A phenylalanine on a β-strand was the most distinctive residue of the binding site on the target, [ribosomal protein S18]-alanine N-acetyltransferase from Paracoccaceae. Nearby, another strand offered its backbone for pairing with a 73-residue minibinder.

Target sequence: MMQPGVHVSAVPGCFAMGRLVLDELEILTVACAVEAQRRGLARQVMLSLFEPSAVLGARSVFLEVAADNVPALGLYKSLEFEQVGRRSGYYQRRDGTKCDALILRKSLT

Starting binder: SLLELLFNIRLYFGGKPIPLSPETKRKMIKLINTPKGRRELRKVLRKVMAGEIKSPKEFLKAFKEAFKRFEKQ

In silico complex, binder last:
């Protein structure tokens, strides 16, 4: 049985957090300062979550992202995530408008 | 608790795993599972974002300090 748990990967200026449940790694958050992102550190911390999770039995990675989060969508495309779903009006913005969540998936096998 | 035993935590800094004792893992799980503990955790993550944590030792120390602050409240 795969061991559920929370994984945190960090470098100066950037971190990512994921949760491994069964054979899936769910990315909970990615945060990266502009200077660290220009150095590719967001991709680096994400890969540092993927490989150990695969060793522990993860077969896929899932995440939810706001449909208008262009920088994050660019990162996830570069990591070979694919859209597998959409949740209408999932996020509420401070001005009262809503934004869809995209459900993205990456295979680790 | 049983929930705490079922949820593990793993830390990586600079791509390197940080060895954690079972006691340290239990403390970190307690930190994550309460709103007050999550506020203390966010202070650690803000230091990461600011580039103030530069090594695995400093990362682990920051978590241990966050737990100490959590316990005092």
């Amino acid at each position: 049985m795969m061991q559920p748990g929370v994984h945190v990967s960090a470098v100066p200026g950037c971190f990512a957090m994921g949760r491994l449940v069964l054979d899936e790694l769910e990315i909970l958050t990615v945060a990266c300062a502009v200077e660290a992102q220009r150095r590719g550190l967001a991709r680096q911390v994400m890969l540092s979550l993927f490989e150990p999770s695969a060793v522990l039995g993860a077969r896929s990675v899932f995440l939810e992202v706001a449909a208008d989060n262009v920088p994050a969508l660019g990162l996830y495309k570069s990591l070979e995530f694919e859209q597998v779903g959409r949740r209408s009006g999932y996020y509420q913005r401070r001005d009262g408008t809503k934004c869809d969540a995209l459900i993205l998936r990456k295979s680790l096998t | 608790s049983l929930l705490e035993l079922l949820f593990n935590i793993r830390l990586y800094f600079g791509g390197k795993p940080i060895p954690l004792s079972p006691e340290t893992k239990r403390k970190m799980i307690k930190l994550i599972n309460t709103p007050k503990g999550r506020r203390e955790l966010r202070k650690v993550l803000r230091k990461v974002m600011a580039g103030e944590i530069k090594s695995p030792k400093e990362f682990l120390k920051a978590f241990k300090e966050a737990f100490k602050r959590f316990e005092k409240q």

In the starting model, binder residues Asn8 to Gly14 ran along that strand, making backbone hydrogen bonds with target Val6, Val8 and Ala10. The binder's second helix laid Leu45, Val48 and Met49 against target Phe15. Each trial altered the best design so far, called the baseline. All structures and outcomes were computed, not measured in an assay.

## Trial 1: Leu6Ile

Binder Leu6, in the loop before the strand, only grazed target Pro4. Its substitution with isoleucine was predicted to improve binding, and Leu6Ile entered the baseline.

Ile6 lay against target Gly5, Val6 and Arg19. Binder Phe7 gained contact with target Gln3 and Pro4, including a backbone hydrogen bond to Pro4, while binder Arg10 lost its hydrogen bond to Gln3. The β-branched isoleucine probably favored an extended backbone that brought the loop alongside the target.

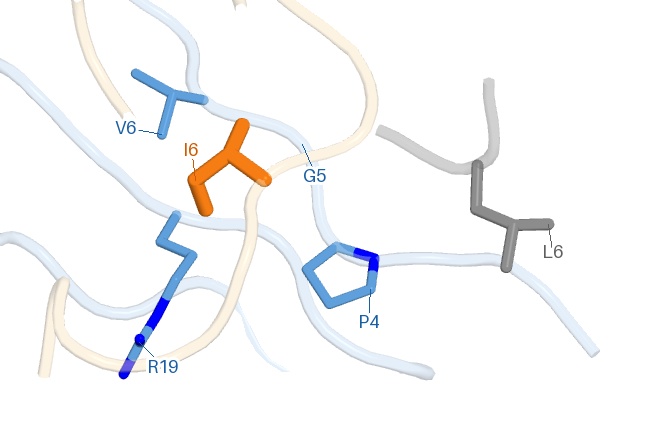
Leu6Ile with the old binder laid onto the new pose, showing the old side chain in gray, the new in orange, and target Pro4, Gly5, Val6 and Arg19 in blue. In every panel, a dashed line is a polar contact in that particular model; the text follows the consensus of the predictions, so the two can differ.

## Trial 2: Arg10Ser

Arg10Ser shortened a binder strand residue whose backbone paired with target Val6 and Val8 and whose side chain rested on His7 and Leu56. The substitution was predicted to impair binding severely and was discarded.

The variant could not be placed reliably on the target. Arginine has a long hydrocarbon stem beneath its charged tip, and serine may have been too short to replace that packing.

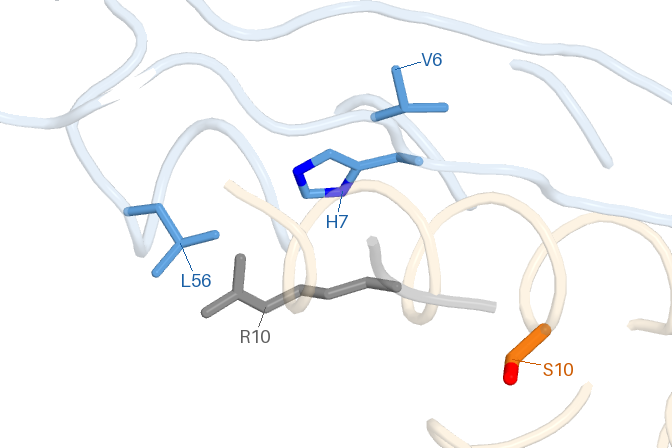
Arg10Ser laid onto the earlier design's pose, with target Val6, His7 and Leu56.

## Trial 3: Leu2Phe/Phe7Leu

In the binder's opening loop, Leu2 had no lasting target contact, whereas Phe7 touched target Gln3 and Pro4. Leu2Phe/Phe7Leu was predicted to impair binding, so the baseline stood.

Phe2 found no steady partner, and Leu7 merely brushed the two target residues, without the backbone hydrogen bond to Pro4. A loosened loop at position 7 was a plausible cause, although neither substitution was tested alone.

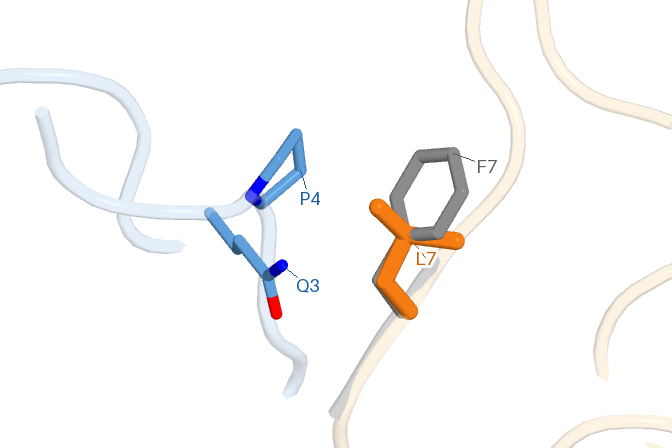
Phe7Leu beside target Gln3 and Pro4.

## Trial 4: Leu5Lys/Met49Ala

Binder Leu5 skimmed target Pro4 from the loop, while Met49 reached from the second helix to target Phe15, Ala31 and Cys32. Leu5Lys/Met49Ala was predicted to improve binding, and both substitutions were carried forward.

Lys5 remained peripheral, Ala49 touched only target Phe15, and binder Ile9 gained contact with target Val6. The small, helix-favoring alanine may have let the binder settle better, or lysine may have suited an exposed position.

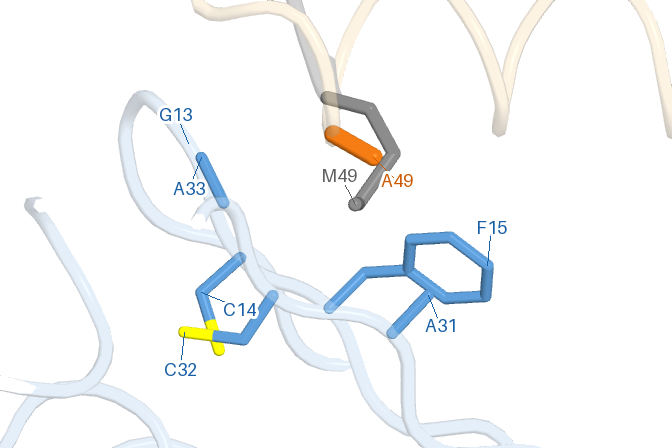
Met49Ala near target Phe15, Ala31 and Cys32.

## Trial 5: Arg10Ser/Thr24Val

Arg10Ser/Thr24Val replaced the arginine lying on target His7 and Leu56 and a threonine in the binder's first helix with no regular target contact. The pair was predicted to impair binding greatly and was not kept.

Ser10 preserved the backbone pairing and hydrogen-bonded to target His7, but did not reach Leu56. Val24 stayed out of the interface. Given trial 2, the serine was the likelier cause.

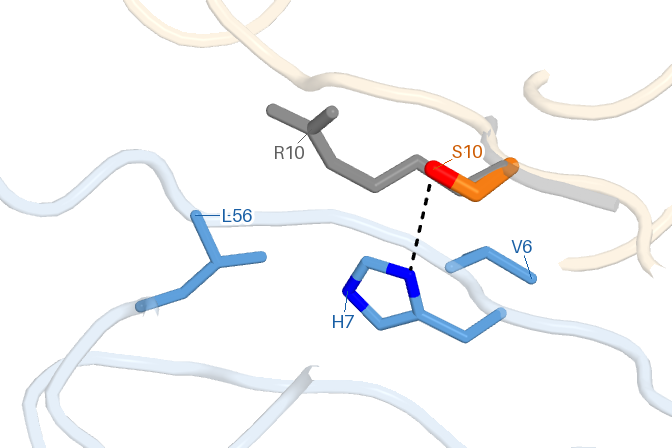
Arg10Ser with target Val6, His7 and Leu56.

## Trial 6: Gly15Gln/Val48Thr

Binder Gly15, just beyond the strand, lightly touched target Ser48. Binder Val48 sat against target Phe15 and shared a backbone hydrogen bond with Gly13. With Gly15Gln/Val48Thr, predicted binding was severely impaired, and the baseline was retained.

No dependable model of the complex emerged. Glutamine might have strained a turn that needed glycine, or threonine might have put a hydroxyl against the aromatic ring.

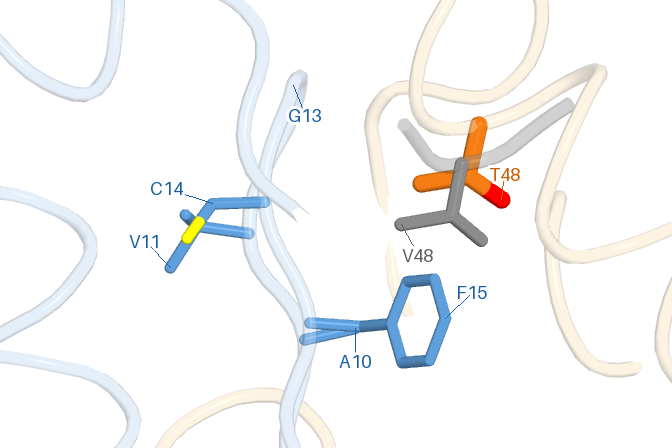
Val48Thr laid onto the earlier design's pose, near target Gly13, Cys14 and Phe15.

## Trial 7: Ile6Leu/Ala49Met

Ile6Leu/Ala49Met restored two starting residues, replacing the isoleucine on target Gly5, Val6 and Arg19 and the alanine on target Phe15. This reversal was predicted to impair binding and was dropped.

Met49 spread over target Phe15, Ala31, Cys32 and Ala33, but Leu6 held no steady contact, and binder Ile9 and Ile32 both left target Val6. Wider contact at the helix apparently did not offset poorer packing along the strand.

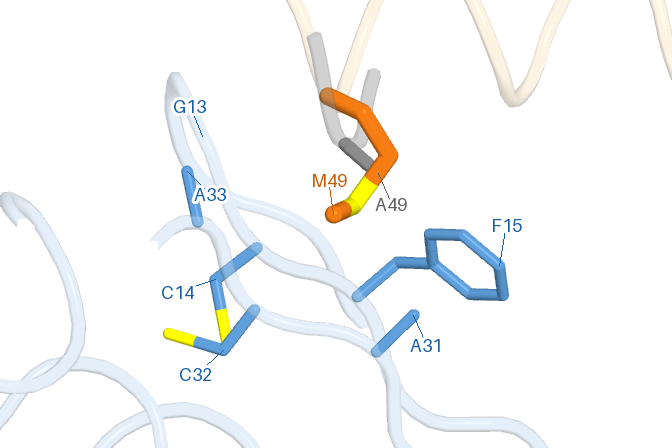
Ala49Met near target Phe15, Ala31, Cys32 and Ala33.

## Trial 8: Ile6Met/Gly14Ala

Ile6Met/Gly14Ala changed the same loop isoleucine and the binder glycine whose backbone bonded to target Ala10. The combination was predicted to impair binding sharply, leaving the baseline in place.

The variant's position was too uncertain for contacts to explain the result. Glycine adopts backbone angles that alanine resists, so strain at the end of the strand was one possibility.

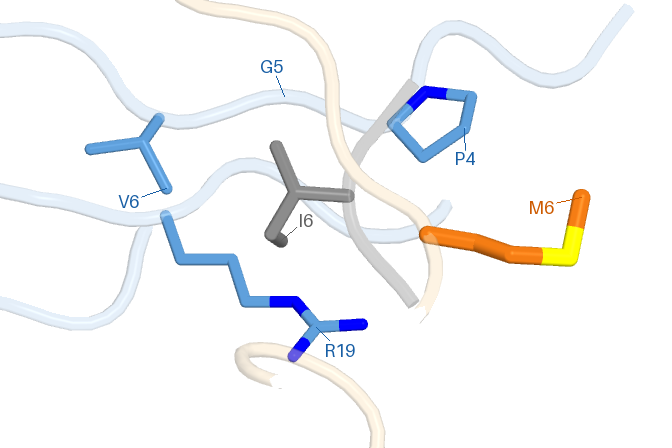
Ile6Met with target Pro4, Gly5, Val6 and Arg19.

## Trial 9: Phe7Trp/Tyr12Trp

Phe7Trp/Tyr12Trp enlarged two binder rings, one on target Gln3 and Pro4, the other reaching from the strand to target His7, Ser9 and Pro52. A large impairment of binding was predicted, and neither tryptophan was kept.

Trp7 retained target Pro4 but lost Gln3, while Trp12 kept all the tyrosine's partners. These modest contact changes did not account for so large an effect.

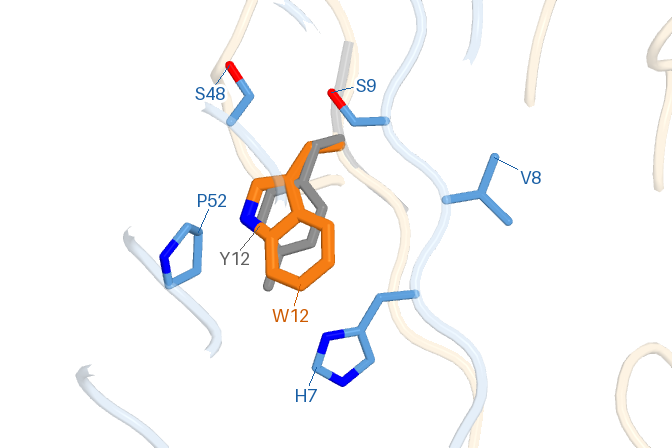
Tyr12Trp among target His7, Ser9 and Pro52.

## Trial 10: Ile53Thr/Phe59Lys

Binder Ile53, in a loop, made glancing contact with target Pro12, and Phe59 in the binder's third helix leaned on target Ala10. Ile53Thr/Phe59Lys was predicted to impair binding severely and was set aside.

The prediction yielded no trustworthy arrangement. Lysine may have brought a charge into a nonpolar contact, or the two polar replacements may have disturbed the binder's own packing.

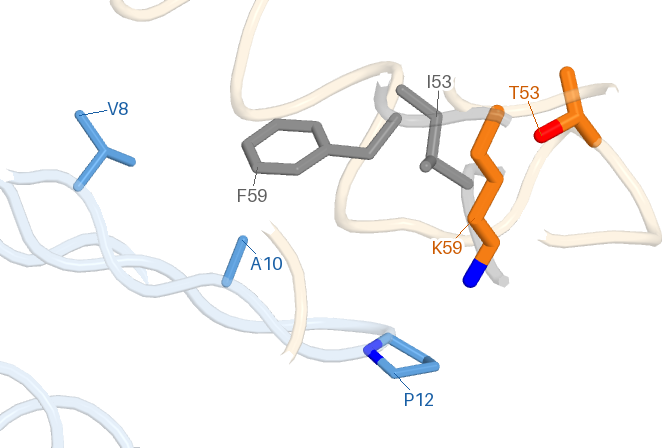
Ile53Thr and Phe59Lys with target Val8, Ala10 and Pro12.

## Trial 11: Ile9Ser/Leu41Arg

Ile9 on the binder strand touched target Val6, while Leu41 in the second helix scarcely reached target Met17. Ile9Ser/Leu41Arg was predicted to impair binding greatly, and the baseline did not change.

Ser9 hydrogen-bonded to the backbone of target Val6, and Arg41 lay against Met17. However, the binder shifted, and its Ile6 lost target Gly5, Val6 and Arg19. The new polar side chains probably disrupted the hydrophobic packing that positioned the loop.

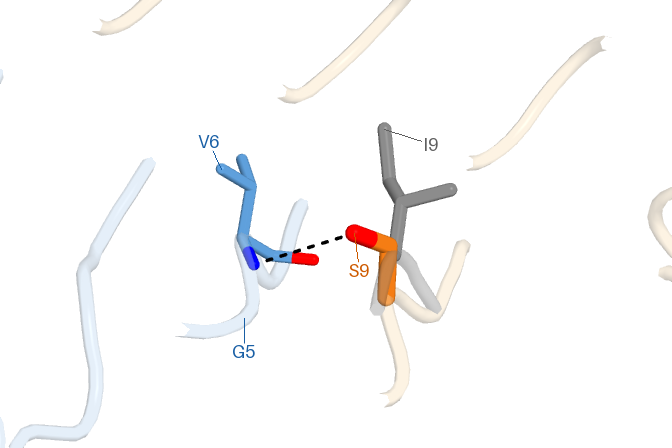
Ile9Ser beside target Gly5 and Val6.

## Trial 12: Phe7Lys/Arg10Ser

Phe7Lys/Arg10Ser removed the binder's ring from target Gln3 and Pro4 and its arginine from target His7 and Leu56. Predicted binding was greatly impaired, and the variant was discarded.

Both positions kept their backbone hydrogen bonds, but Lys7 lacked the ring's packing and Ser10 fell short of target Leu56. Backbone pairing alone appeared insufficient.

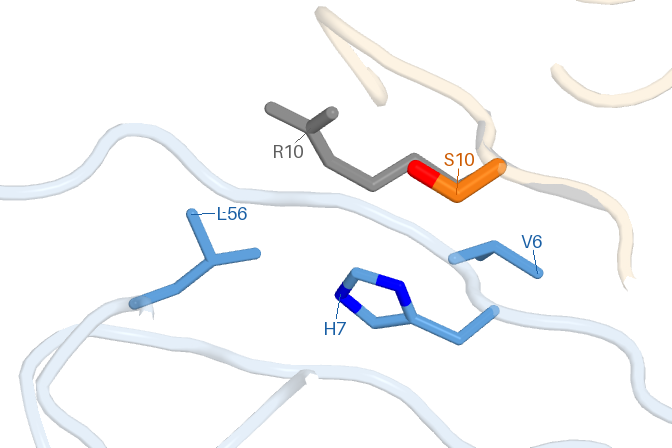
Arg10Ser alongside target Val6, His7 and Leu56.

## Trial 13: Phe7Asn/Arg10Met

Phe7Asn/Arg10Met put a small amide in place of the ring on target Gln3 and Pro4, and a long, neutral side chain in place of the arginine on target His7 and Leu56. It was predicted to impair binding severely and was not adopted.

The Asn7 side chain lost the packing against target Pro4, and Met10 touched His7 but missed Leu56. Arginine's greater reach or its charge may have mattered, though the change at position 7 clouded that inference.

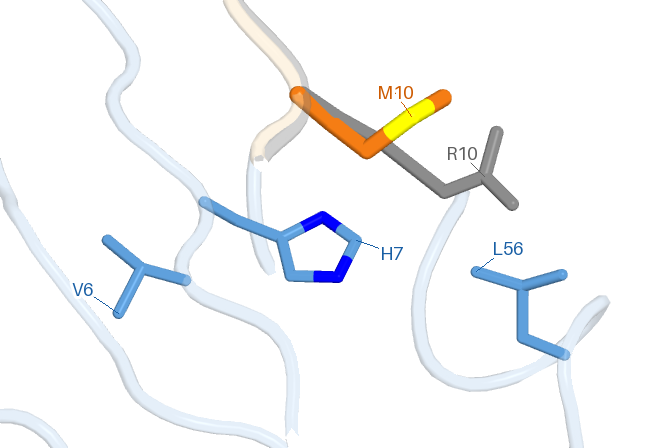
Arg10Met with target Val6, His7 and Leu56.

## Trial 14: Phe7Val/Arg10Ser

Phe7Val/Arg10Ser exchanged the ring on target Gln3 and Pro4 for a branched hydrocarbon and shortened the side chain on target His7 and Leu56. The substitutions were predicted to impair binding sharply, so the baseline remained.

Val7 kept the phenylalanine's contacts, whereas Ser10 again lacked target Leu56. Loss of the arginine was therefore the simplest explanation.

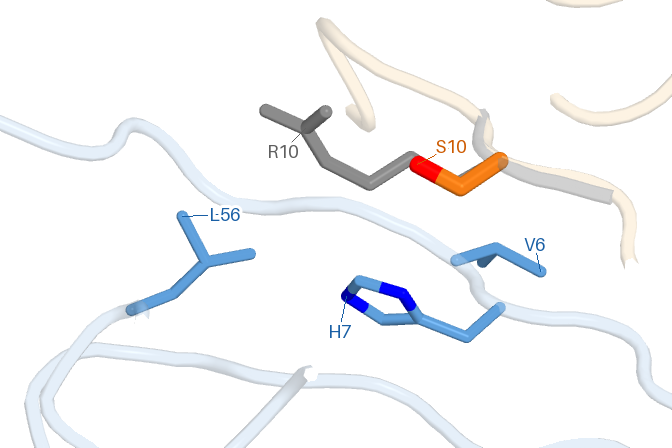
Arg10Ser near target Val6, His7 and Leu56.

## Trial 15: Glu4Ile/Phe13Trp

Binder Glu4, in the opening loop, brushed target Pro4 and Val21, and Phe13 at the end of the binder strand covered target Ala10, Val11 and Pro12. Glu4Ile/Phe13Trp was predicted to improve binding and became the baseline.

Ile4 settled against target Pro4, while Trp13 covered the same residues as before with a larger ring. Added nonpolar surface at either end of the paired segment may have helped, but the contributions could not be separated.

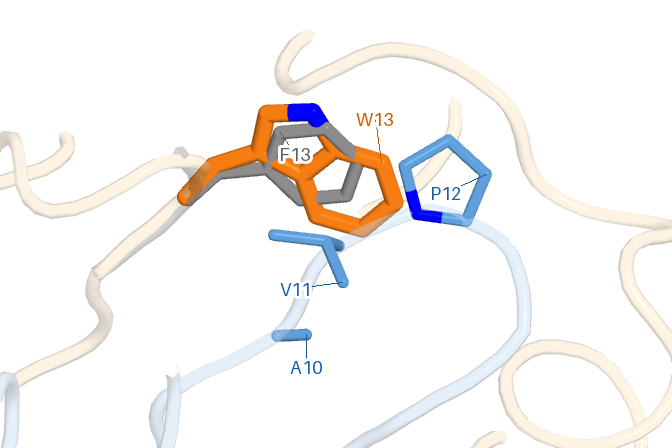
Phe13Trp with target Ala10, Val11 and Pro12.

## Trial 16: Ile6Met

Binder Ile6 now touched target Pro4, Gly5, Val6 and Arg19. Ile6Met was predicted to leave binding essentially unchanged, and isoleucine was retained.

Met6 reached the same residues, so β-branching was evidently not required, and a flexible side chain seemed able to fit where leucine had not. This also pointed to Gly14Ala as the likelier cause in trial 8, although the baselines differed.

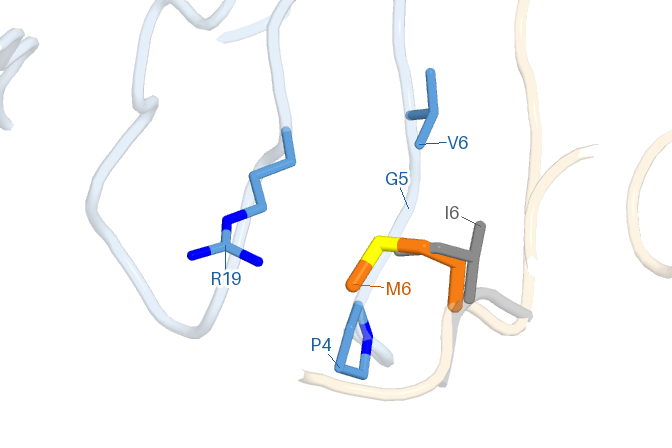
Ile6Met among target Pro4, Gly5, Val6 and Arg19.

## What the predictions favored

The best design came from trial 15 and carried Glu4Ile/Leu5Lys/Leu6Ile/Phe13Trp/Met49Ala. Its interface was modelled with confidence, and its predicted binding was greatly improved over the start.

Final binder: SLLIKIFNIRLYWGGKPIPLSPETKRKMIKLINTPKGRRELRKVLRKVAAGEIKSPKEFLKAFKEAFKRFEKQ

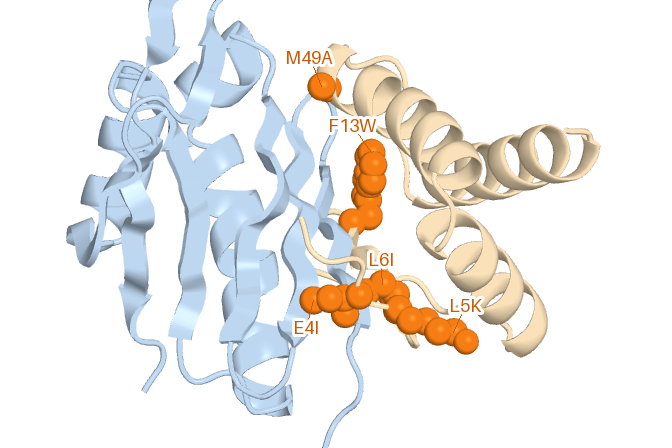
The whole final complex, with the target in pale blue, the binder in pale orange and the side chains that differ from the start as orange spheres.

The predictions favored a binder strand paired with target Val6, Val8 and Ala10 and supported by side-chain packing. The clearest preferences were arginine at binder position 10, spanning target His7 and Leu56, and isoleucine or methionine at position 6, against target Gly5, Val6 and Arg19.

Paired substitutions gave less certain support for nonpolar Ile4 and Phe7 around target Pro4, and for Ile9, Tyr12 and Trp13 along the binder strand, followed by two glycines. In the best design, binder Leu45, Val48 and a small Ala49 surrounded target Phe15, while binder Phe59 covered target Ala10.

The predictions argued against shortening binder Arg10, placing leucine at position 6 and, more tentatively, replacing those glycines or introducing polar groups at positions 9, 41, 48, 53 and 59. New hydrogen bonds were not enough to improve predicted binding when they came at the expense of this packing.